# Nanobody variants against yeast YDR262W

The target was the FAS1 domain-containing protein YDR262W from Saccharomyces cerevisiae.

Target sequence: KNVVNLITFKDSNGKLHKRLAPEEIPPRLHNSQVNSYPLGYKGMRDFSRPAVNLDDILGTQQRKQQEFLAELSPLSLESKLSLVNEVQIFASYVRNDVETYNKVSDPNEDLIIIAPTNRAVSQLTLKPWQFPNNIDKLESDGATEKELDTAIQENISKFVRSHIVVYNDDKNSYKKVSPGCTLLQSIDFTESKKSDSETGGDILLKKEGEVYYVASSRDEKFHAVESIENGSNGVILMVDFTLVGP

Starting nanobody, numbered sequentially rather than by an antibody scheme: AVQLQASGGGFVQPGGSLRLSCAASGRMFSKLAMGWFRQAPGKEREFVSAISSSGGSTYYADSVKGRFTISRDNSKNTVYLQMNSLRAEDTATYYCAKDLYGNDNYYFDAWGQGTQVTVSS

Co-folded model of the target and the binder:
């Protein structure tokens, strides 16, 4: 089925335009806010190093991969998500979830965002607003408009939060499973009230050779990371699959 | 599932007007952006117009801007395309489509049969 997309393009005055995407890549928008960093921002963070070092998390040799990715950006992950055309659906959902948006914009956070591509989201048989709350059933059962809006928002929030890890060096936000393979906890996993999360996690990260791979811990089906974007407050791993689905 | 039914097409002389309607089933209509597309024989399908879920934002292809107006009535689950100052090059089958991903993403899928608009002298 052919999906027709309108791309978002911000002009030099900051006004948004939406047009049918003929083939590709929006202009690279560098509306940097780095020159306005407030005093007290993470004690003058060292921009010669990434905010989150994947090789440290994996216990692998970090020198080659992180040096190649050493084009560290003073831009936040929020800014980076806005610029990556291939993840524009996911980025839209992040902007819709106020708490997540605040974290992605926060210079004092360190995050790992596992961002599914537009293609990955398009392959879901139900779209993120439709699960896990069954929107069709709620509608047929006579749910109010407020109940439907709440269920839809919860669906989108859970989808977003299942793809974002808060990296915390002094907590059990990750667990090495084996050399080169680490179990991570998404925001959704850590905030789940039914989770007995003492040692568990929902995301696996591994490195084989020079390539990083991600899987859901539920099926352990690894997918290669398509690209990596470093931001001032973490890293974006672009993947061609979703960590959760209907 | 949301079903889309486009109607209102017909024959019209250059300079004339038509109003297309697209009726949708189900209560999810008000949660989704909507769009109009058209396809002439032998040509690729092209974007015509889009409207946000609330109706607060509208978008138009350059070729129709100023002549076509998109609107919606969420109480009737209907989106409209008012087409004025029609030209021969507007001849096409017009399709309505809905936003697949919600949150006003404007990723349109799910096409109905469409309605024929023919502009000829």
């Amino acid at each position: 089925k052919n999906v027709v997309n309108l791309i978002t393009f911000k002009d030099s005055n900051g006004k948004l335009h939406k047009r049918l995407a003929p083939e590709e890549i929006p202009p690279r928008l560098h509306n940097s806010q780095v020159n306005s960093y407030p005093l007290g921002y993470k004690g003058m963070r060292d921009f010669s190093r990434p905010a989150v070092n994947l090789d440290d998390i994996l216990g692998t040799q970090q020198r080659k991969q992180q040096e190649f990715l050493a084009e560290l950006s003073p831009l936040s992950l929020e800014s980076k998500l806005s610029l990556v055309n291939e993840v524009q659906i996911f980025a839209s959902y992040v902007r819709n979830d106020v708490e997540t948006y605040n974290k992605v914009s926060d210079p004092n956070e360190d995050l790992i965002i596992i961002a599914p591509t537009n293609r990955a989201v398009s392959q879901l048989t139900l779209k993120p607003w439709q699960f896990p709350n069954n929107i069709d059933k709620l509608e047929s059962d006579g749910a109010t408009e407020k109940e439907l809006d709440t269920a839809i928002q919860e669906n989108i929030s859970k989808f977003v939060r299942s793809h974002i890890v808060v990296y915390n060096d002094d907590k059990n936000s990750y667990k090495k499973v084996s050399p080169g393979c680490t179990l991570l906890q998404s925001i959704d996993f850590t905030e789940s009230k039914k989770s007995d999360s003492e040692t568990g996690g929902d995301i696996l990260l591994k490195k084989e050779g020079e390539v990083y791979y991600v899987a859901s811990s539920r099926d352990e089906k690894f997918h290669a990371v398509e690209s990596i974007e470093n931001g001032s407050n973490g890293v974006i791993l672009m993947v061609d699959f979703t960590l959760v689905g209907p | 599932a949301v079903q889309l039914q486009a109607s209102g097409g017909g024959f019209v002389q250059p300079g004339g007007s038509l109003r297309l309607s697209c009726a949708a089933s189900g209560r999810m209509f008000s949660k989704l952006a909507m769009g109009w597309f058209r396809q002439a024989p032998g040509k690729e399908r092209e974007f015509v117009s889009a409207i946000s879920s609330s109706g607060g934002s509208t978008y138009y292809a350059d070729s129709v801007k100023g002549r076509f107006t998109i609107s919606r009535d969420n109480s009737k689950n209907t989106v409209y395309l008012q087409m004025n100052s029609l030209r021969a090059e507007d001849t096409a089958t017009y399709y309505c489509a809905k936003d697949l991903y919600g949150n006003d993403n404007y990723y349109f899928d799910a096409w109905g049969q469409g309605t024929q608009v023919t502009v000829s002298s």

All structures and binding outcomes here were computational predictions, and none was measured.

## CDR1 and the CDR3 loop

Round 1 changed binder Lys31 to Arg, Gly102 to Ala, Asn105 to Ser and Ala110 to Tyr, and this variant was predicted to bind better than the start. Lys31 had formed salt bridges with target Glu145 and Asp149. Arginine, with its broader charged head, kept the Asp149 bridge, lay against target Ile152, and hydrogen-bonded to Gln153 and the Asp149 backbone.

In CDR3, Ala102 only grazed the target, as glycine had. Position 105 traded a hydrogen bond to target Ser92 for one from its own backbone to Gln88, and Tyr110 reached target Asn2 and Val4, where alanine had made no lasting contact. The round did not separate the four changes, and all entered the new baseline.

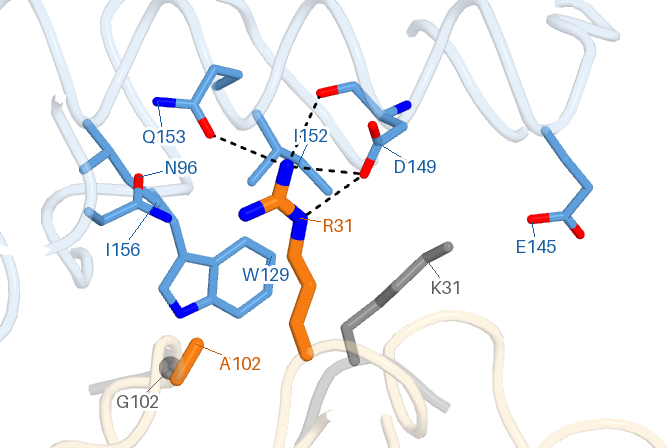
Lys31 to Arg and Gly102 to Ala, with old side chains gray, new ones orange, and target residues, including Trp129, Asp149 and Gln153, blue. Throughout, dashed lines are the polar contacts of just the one model drawn; the text counts only contacts that most of the models share.

Round 2 returned binder Arg31 to Lys. Carrying this change, the nanobody was expected to attach far less firmly, and it could not be placed reliably on the target. Arginine's simultaneous contacts with target Asp149, Ile152 and Gln153 probably mattered more than positive charge alone. The size of the loss was unexplained, since the start had managed with lysine. Arg31 stayed.

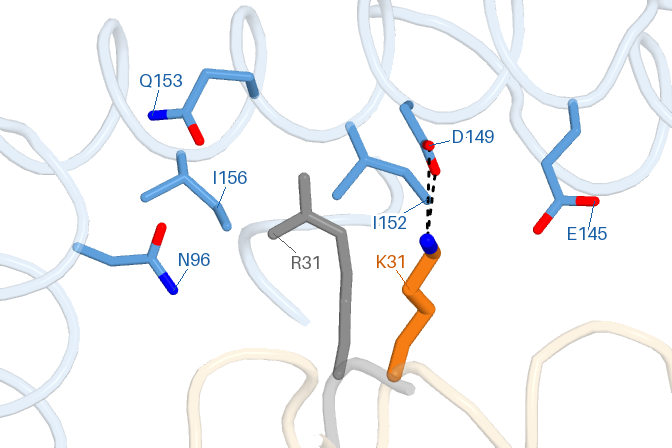
Arg31 to Lys near target Glu145, Asp149, Ile152 and Gln153.

## CDR3 beside target Gln88

When round 3 changed binder Asp104 to Ser and Ser105 to Asn, predicted binding was far poorer, with no trustworthy arrangement of the complex. In the baseline, Asp104 had only brushed target Ser92 and Arg95, while the Ser105 backbone bonded to target Gln88. The lost charge or the larger side chain at 105 could have been responsible, and neither change was kept.

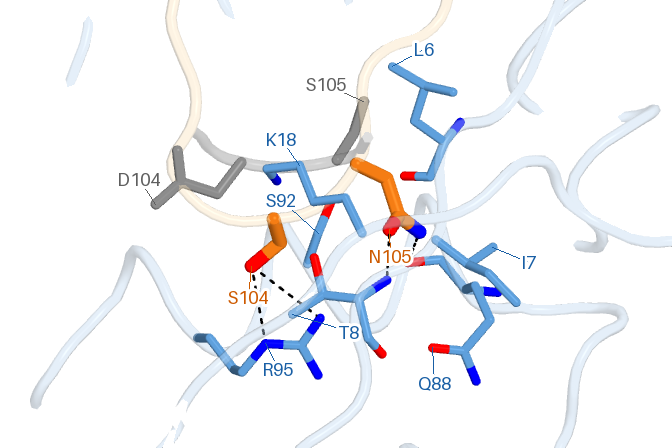
Asp104 to Ser and Ser105 to Asn near target Gln88, Ser92 and Arg95.

The round 4 variant, binder Tyr107 to His, was predicted to bind far worse. Tyrosine had nestled among target Asn5, Gln88, Ile89 and Asn118, hydrogen-bonding to the last. Histidine's smaller, more polar ring probably could not span those residues, although the model was too uncertain to show this. The baseline kept Tyr107.

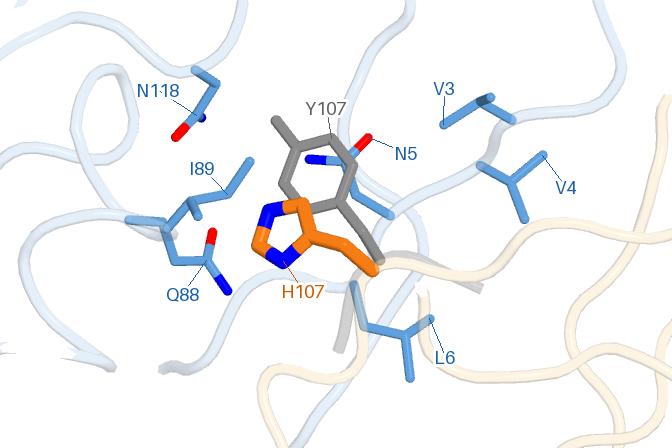
Tyr107 to His among target Asn5, Gln88, Ile89 and Asn118.

Carrying Ser105 to Lys in round 5, the binder was expected to attach far less firmly. The backbone bond to target Gln88 gave way to a model with no dependable placement. Lysine has the same backbone groups as serine, so the likely difficulty was accommodating a long, charged side chain here. Ser105 remained.

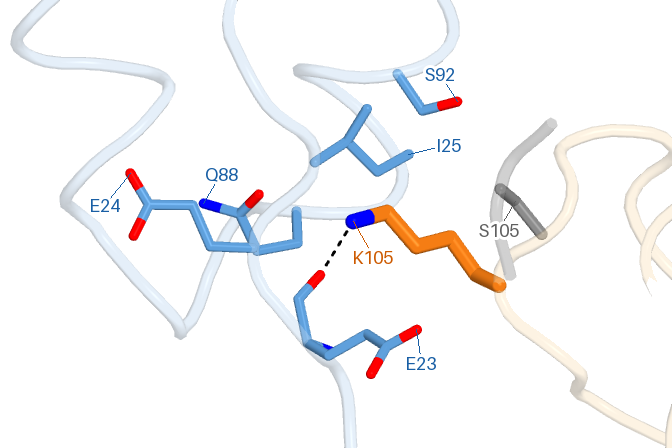
Ser105 to Lys with target Glu23, Glu24, Gln88 and Ser92.

## CDR1 and its CDR3 partners

With binder Met28 to Ser, Arg31 to Lys, Ser105 to Asn and Tyr110 to Ala in round 6, computed binding was far poorer. No credible complex emerged. Met28 had rested on target Trp129 and Tyr110 on target Asn2 and Val4, while Arg31 and Ser105 had bonded around target Asp149 and Gln88, respectively. Arg31 to Lys alone had caused a large loss in round 2, so the cost of the other three was unknown. All four were dropped.

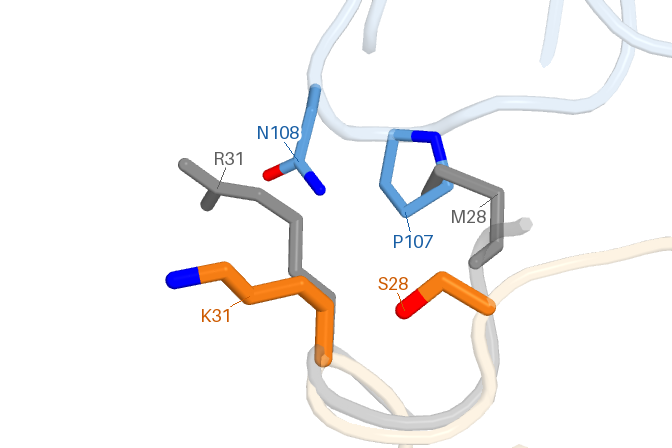
Arg31 to Lys and Met28 to Ser, with the old binder overlaid on the new pose, near target Pro107 and Asn108.

The round 7 variant, binder Leu32 to Phe, was predicted to bind better. Leucine had made no consistent contact, whereas phenylalanine lay against target Trp129, plausibly covering more of that broad aromatic surface. Binder Met28 moved from Trp129 to target Glu145, Leu148 and Asp149, and binder Tyr101 lost touch with target Ser122. Phe32 joined the baseline.

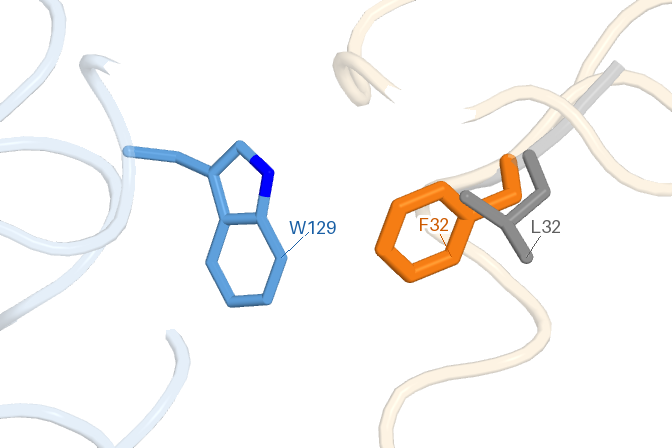
Leu32 to Phe beside target Trp129.

## CDR3 around target Tyr93

Carrying Asn103 to Gly in round 8, the binder was expected to attach about as firmly as the baseline. Asparagine had leaned on target Tyr93 and Asn96 and hydrogen-bonded to Asn96, and glycine only skimmed this surface. The nanobody shifted: its Arg27 exchanged bonds to target Ala143 and Glu145 for bonds to Glu139, and its Met28 regained target Trp129. Either the asparagine contacts were worth little or the shift compensated for them. The baseline was unchanged.

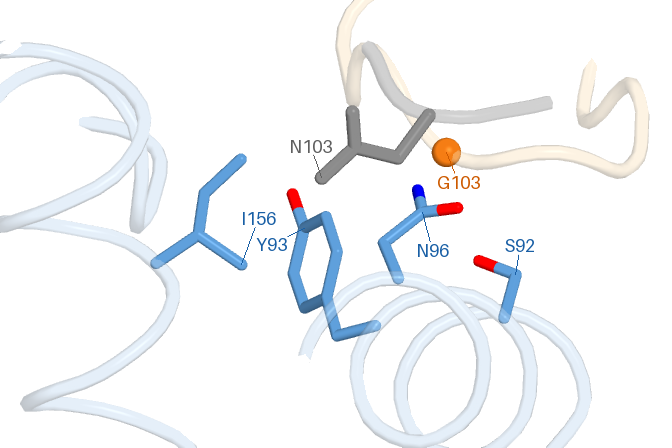
Asn103 to Gly near target Ser92, Tyr93 and Asn96.

When round 9 changed binder Ala102 to Thr, predicted binding was poorer. Threonine kept alanine's contact with target Trp129 and added hydrogen bonds to Tyr93. However, binder Met28 left target Glu145, Leu148 and Asp149 for Trp129 and Ile135. The branched side chain may have disturbed the surrounding fit by more than its hydrogen bonds repaid. Ala102 stayed.

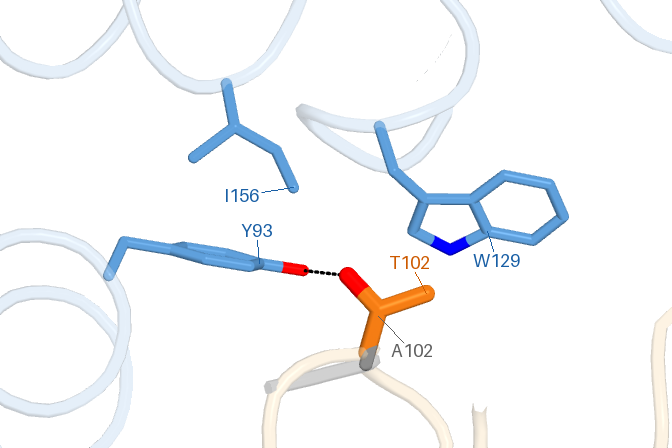
Ala102 to Thr near target Tyr93, Trp129 and Ile156.

The round 10 variant, binder Asn103 to Ser, was predicted to bind better. Serine gave up target Asn96, stayed against Tyr93, and both touched and hydrogen-bonded to Ser92. Binder Tyr101 also settled against target Tyr93, and framework Arg45 reached target Val4. A short hydroxyl side chain seemed to suit this site, offering a bond that glycine could not, with less bulk than asparagine. Ser103 entered the baseline.

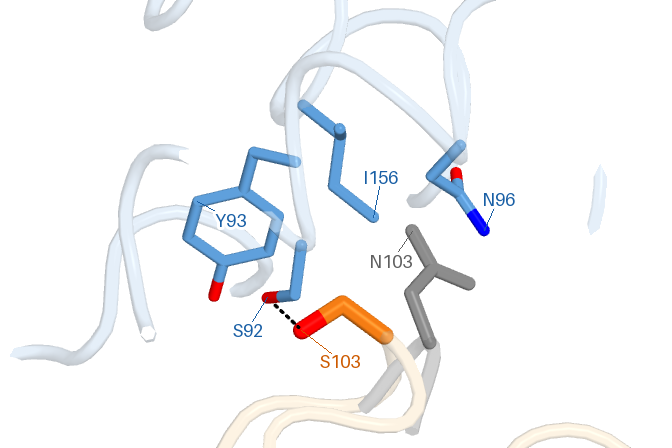
Asn103 to Ser near target Ser92, Tyr93 and Asn96.

Carrying Tyr101 to Glu in round 11, the binder was expected to attach less firmly. The tyrosine had fitted among target Ile89, Tyr93, Val121, Lys127 and Pro128. Glutamate formed a salt bridge with Lys127 and a hydrogen bond to Tyr93, but lost Val121 and Pro128, and the CDR1 contacts rearranged. In this largely nonpolar pocket, the ion pair probably did not offset removing a ring and burying a charge. Tyr101 was retained.

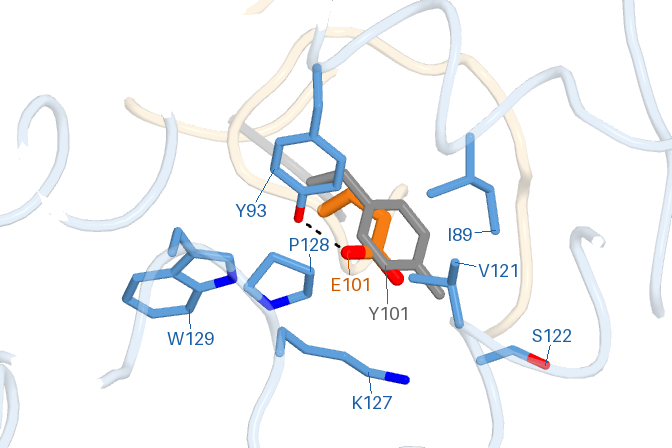
Tyr101 to Glu among target Ile89, Tyr93, Val121, Lys127 and Pro128.

## The CDR1 face and the wider interface

With binder Phe32 to Pro in round 12, computed binding was far poorer, and the nanobody had no well-defined position. The change removed the ring that had met target Trp129. Because leucine had been tolerated without that contact, proline's constrained backbone probably also distorted CDR1. The baseline kept Phe32.

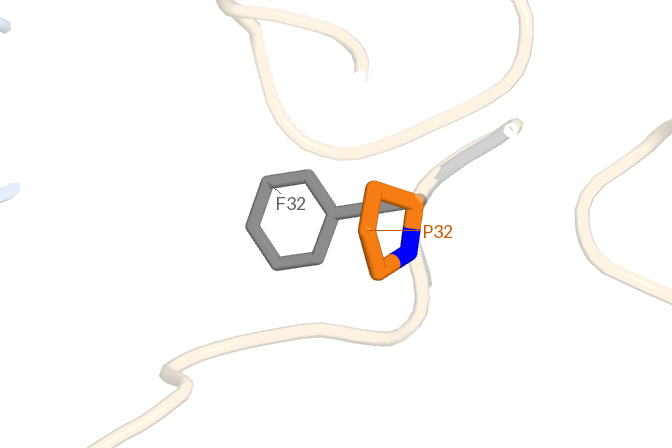
Phe32 to Pro, with the old binder overlaid on the new pose and no target residue near enough to draw.

Round 13 combined binder Arg31 to His, Ser103 to Tyr, Tyr107 to Asn and Tyr110 to Thr, and the variant was predicted to bind far worse. The replaced residues had bonded to target Asp149, Ser92, Asn118 and Asn2, respectively, and the new contacts could not be assigned with confidence. Earlier single changes made positions 31 and 107 plausible causes, but none of these substitutions was tested alone. None was carried forward.

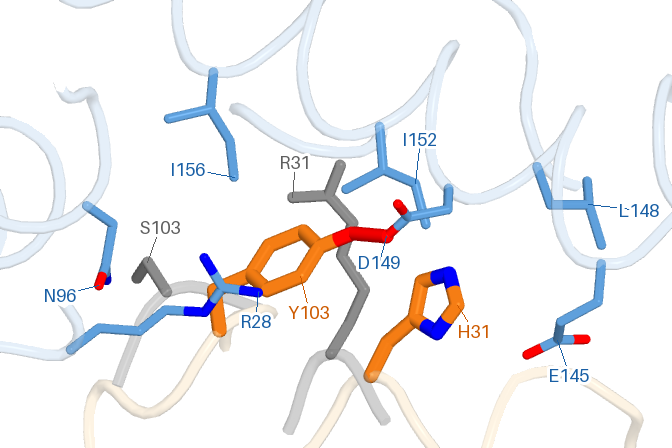
Ser103 to Tyr and Arg31 to His with target Asn96, Glu145, Asp149 and Ile152.

Carrying Arg27 to Lys in round 14, the binder was expected to attach with about equal firmness. Lysine preserved the hydrogen bond to the backbone of target Ala143 and the contact with Leu148. It touched target Glu145 without arginine's salt bridge, and its backbone bonded to Glu139. Elsewhere, binder Tyr107 gained a bond to target Asn5, while binder Tyr110 lost one to target Asn2. Either long, basic residue appeared adequate, and Arg27 stayed.

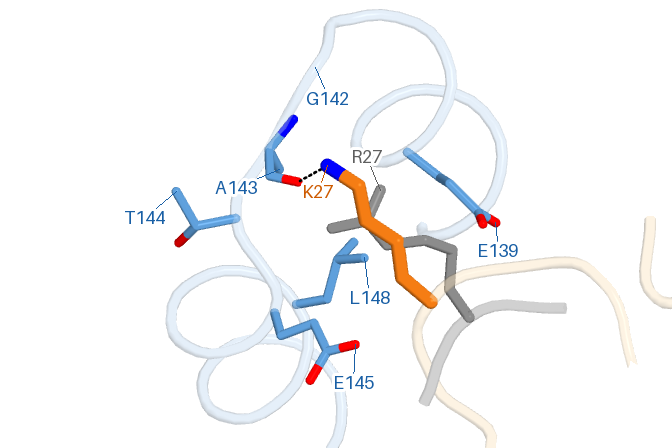
Arg27 to Lys near target Glu139, Ala143, Glu145 and Leu148.

## The interface as a whole

The best design was the round 10 baseline, predicted to bind far better than the start and modelled with a confident interface. It carried Lys31 to Arg, Leu32 to Phe, Gly102 to Ala, Asn103 to Ser, Asn105 to Ser and Ala110 to Tyr.

Its sequence: AVQLQASGGGFVQPGGSLRLSCAASGRMFSRFAMGWFRQAPGKEREFVSAISSSGGSTYYADSVKGRFTISRDNSKNTVYLQMNSLRAEDTATYYCAKDLYASDSYYFDYWGQGTQVTVSS

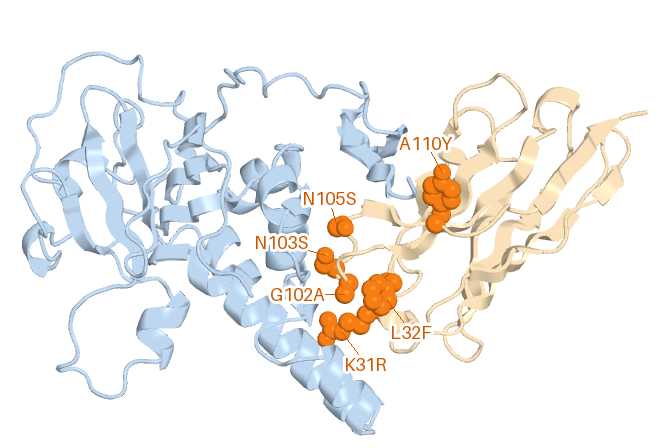
The whole final complex, with the target pale blue, the binder pale orange, and side chains that differ from the start as orange spheres.

The predictions favored a binder with arginine at 31, facing target Asp149 and Gln153, and three aromatic anchors: Phe32 on target Trp129, Tyr101 in the pocket around target Ile89 and Val121, and Tyr107 beside target Asn118. Small residues suited the intervening CDR3 positions, with alanine at 102 and serine at 103 and 105, while position 27 accepted arginine or lysine. In the model, binder Tyr106, Phe108 and Tyr110 also paired backbone to backbone with target Leu6, Val4 and Asn2, backed by framework Phe37 and Phe47, though none of these was tested alone.

The predictions argued against lysine at 31 or 105, proline at 32, threonine at 102, and smaller polar or charged replacements for the tyrosines at 101 and 107. They did not favor adding a hydrogen bond or salt bridge where it came at the expense of the surrounding fit.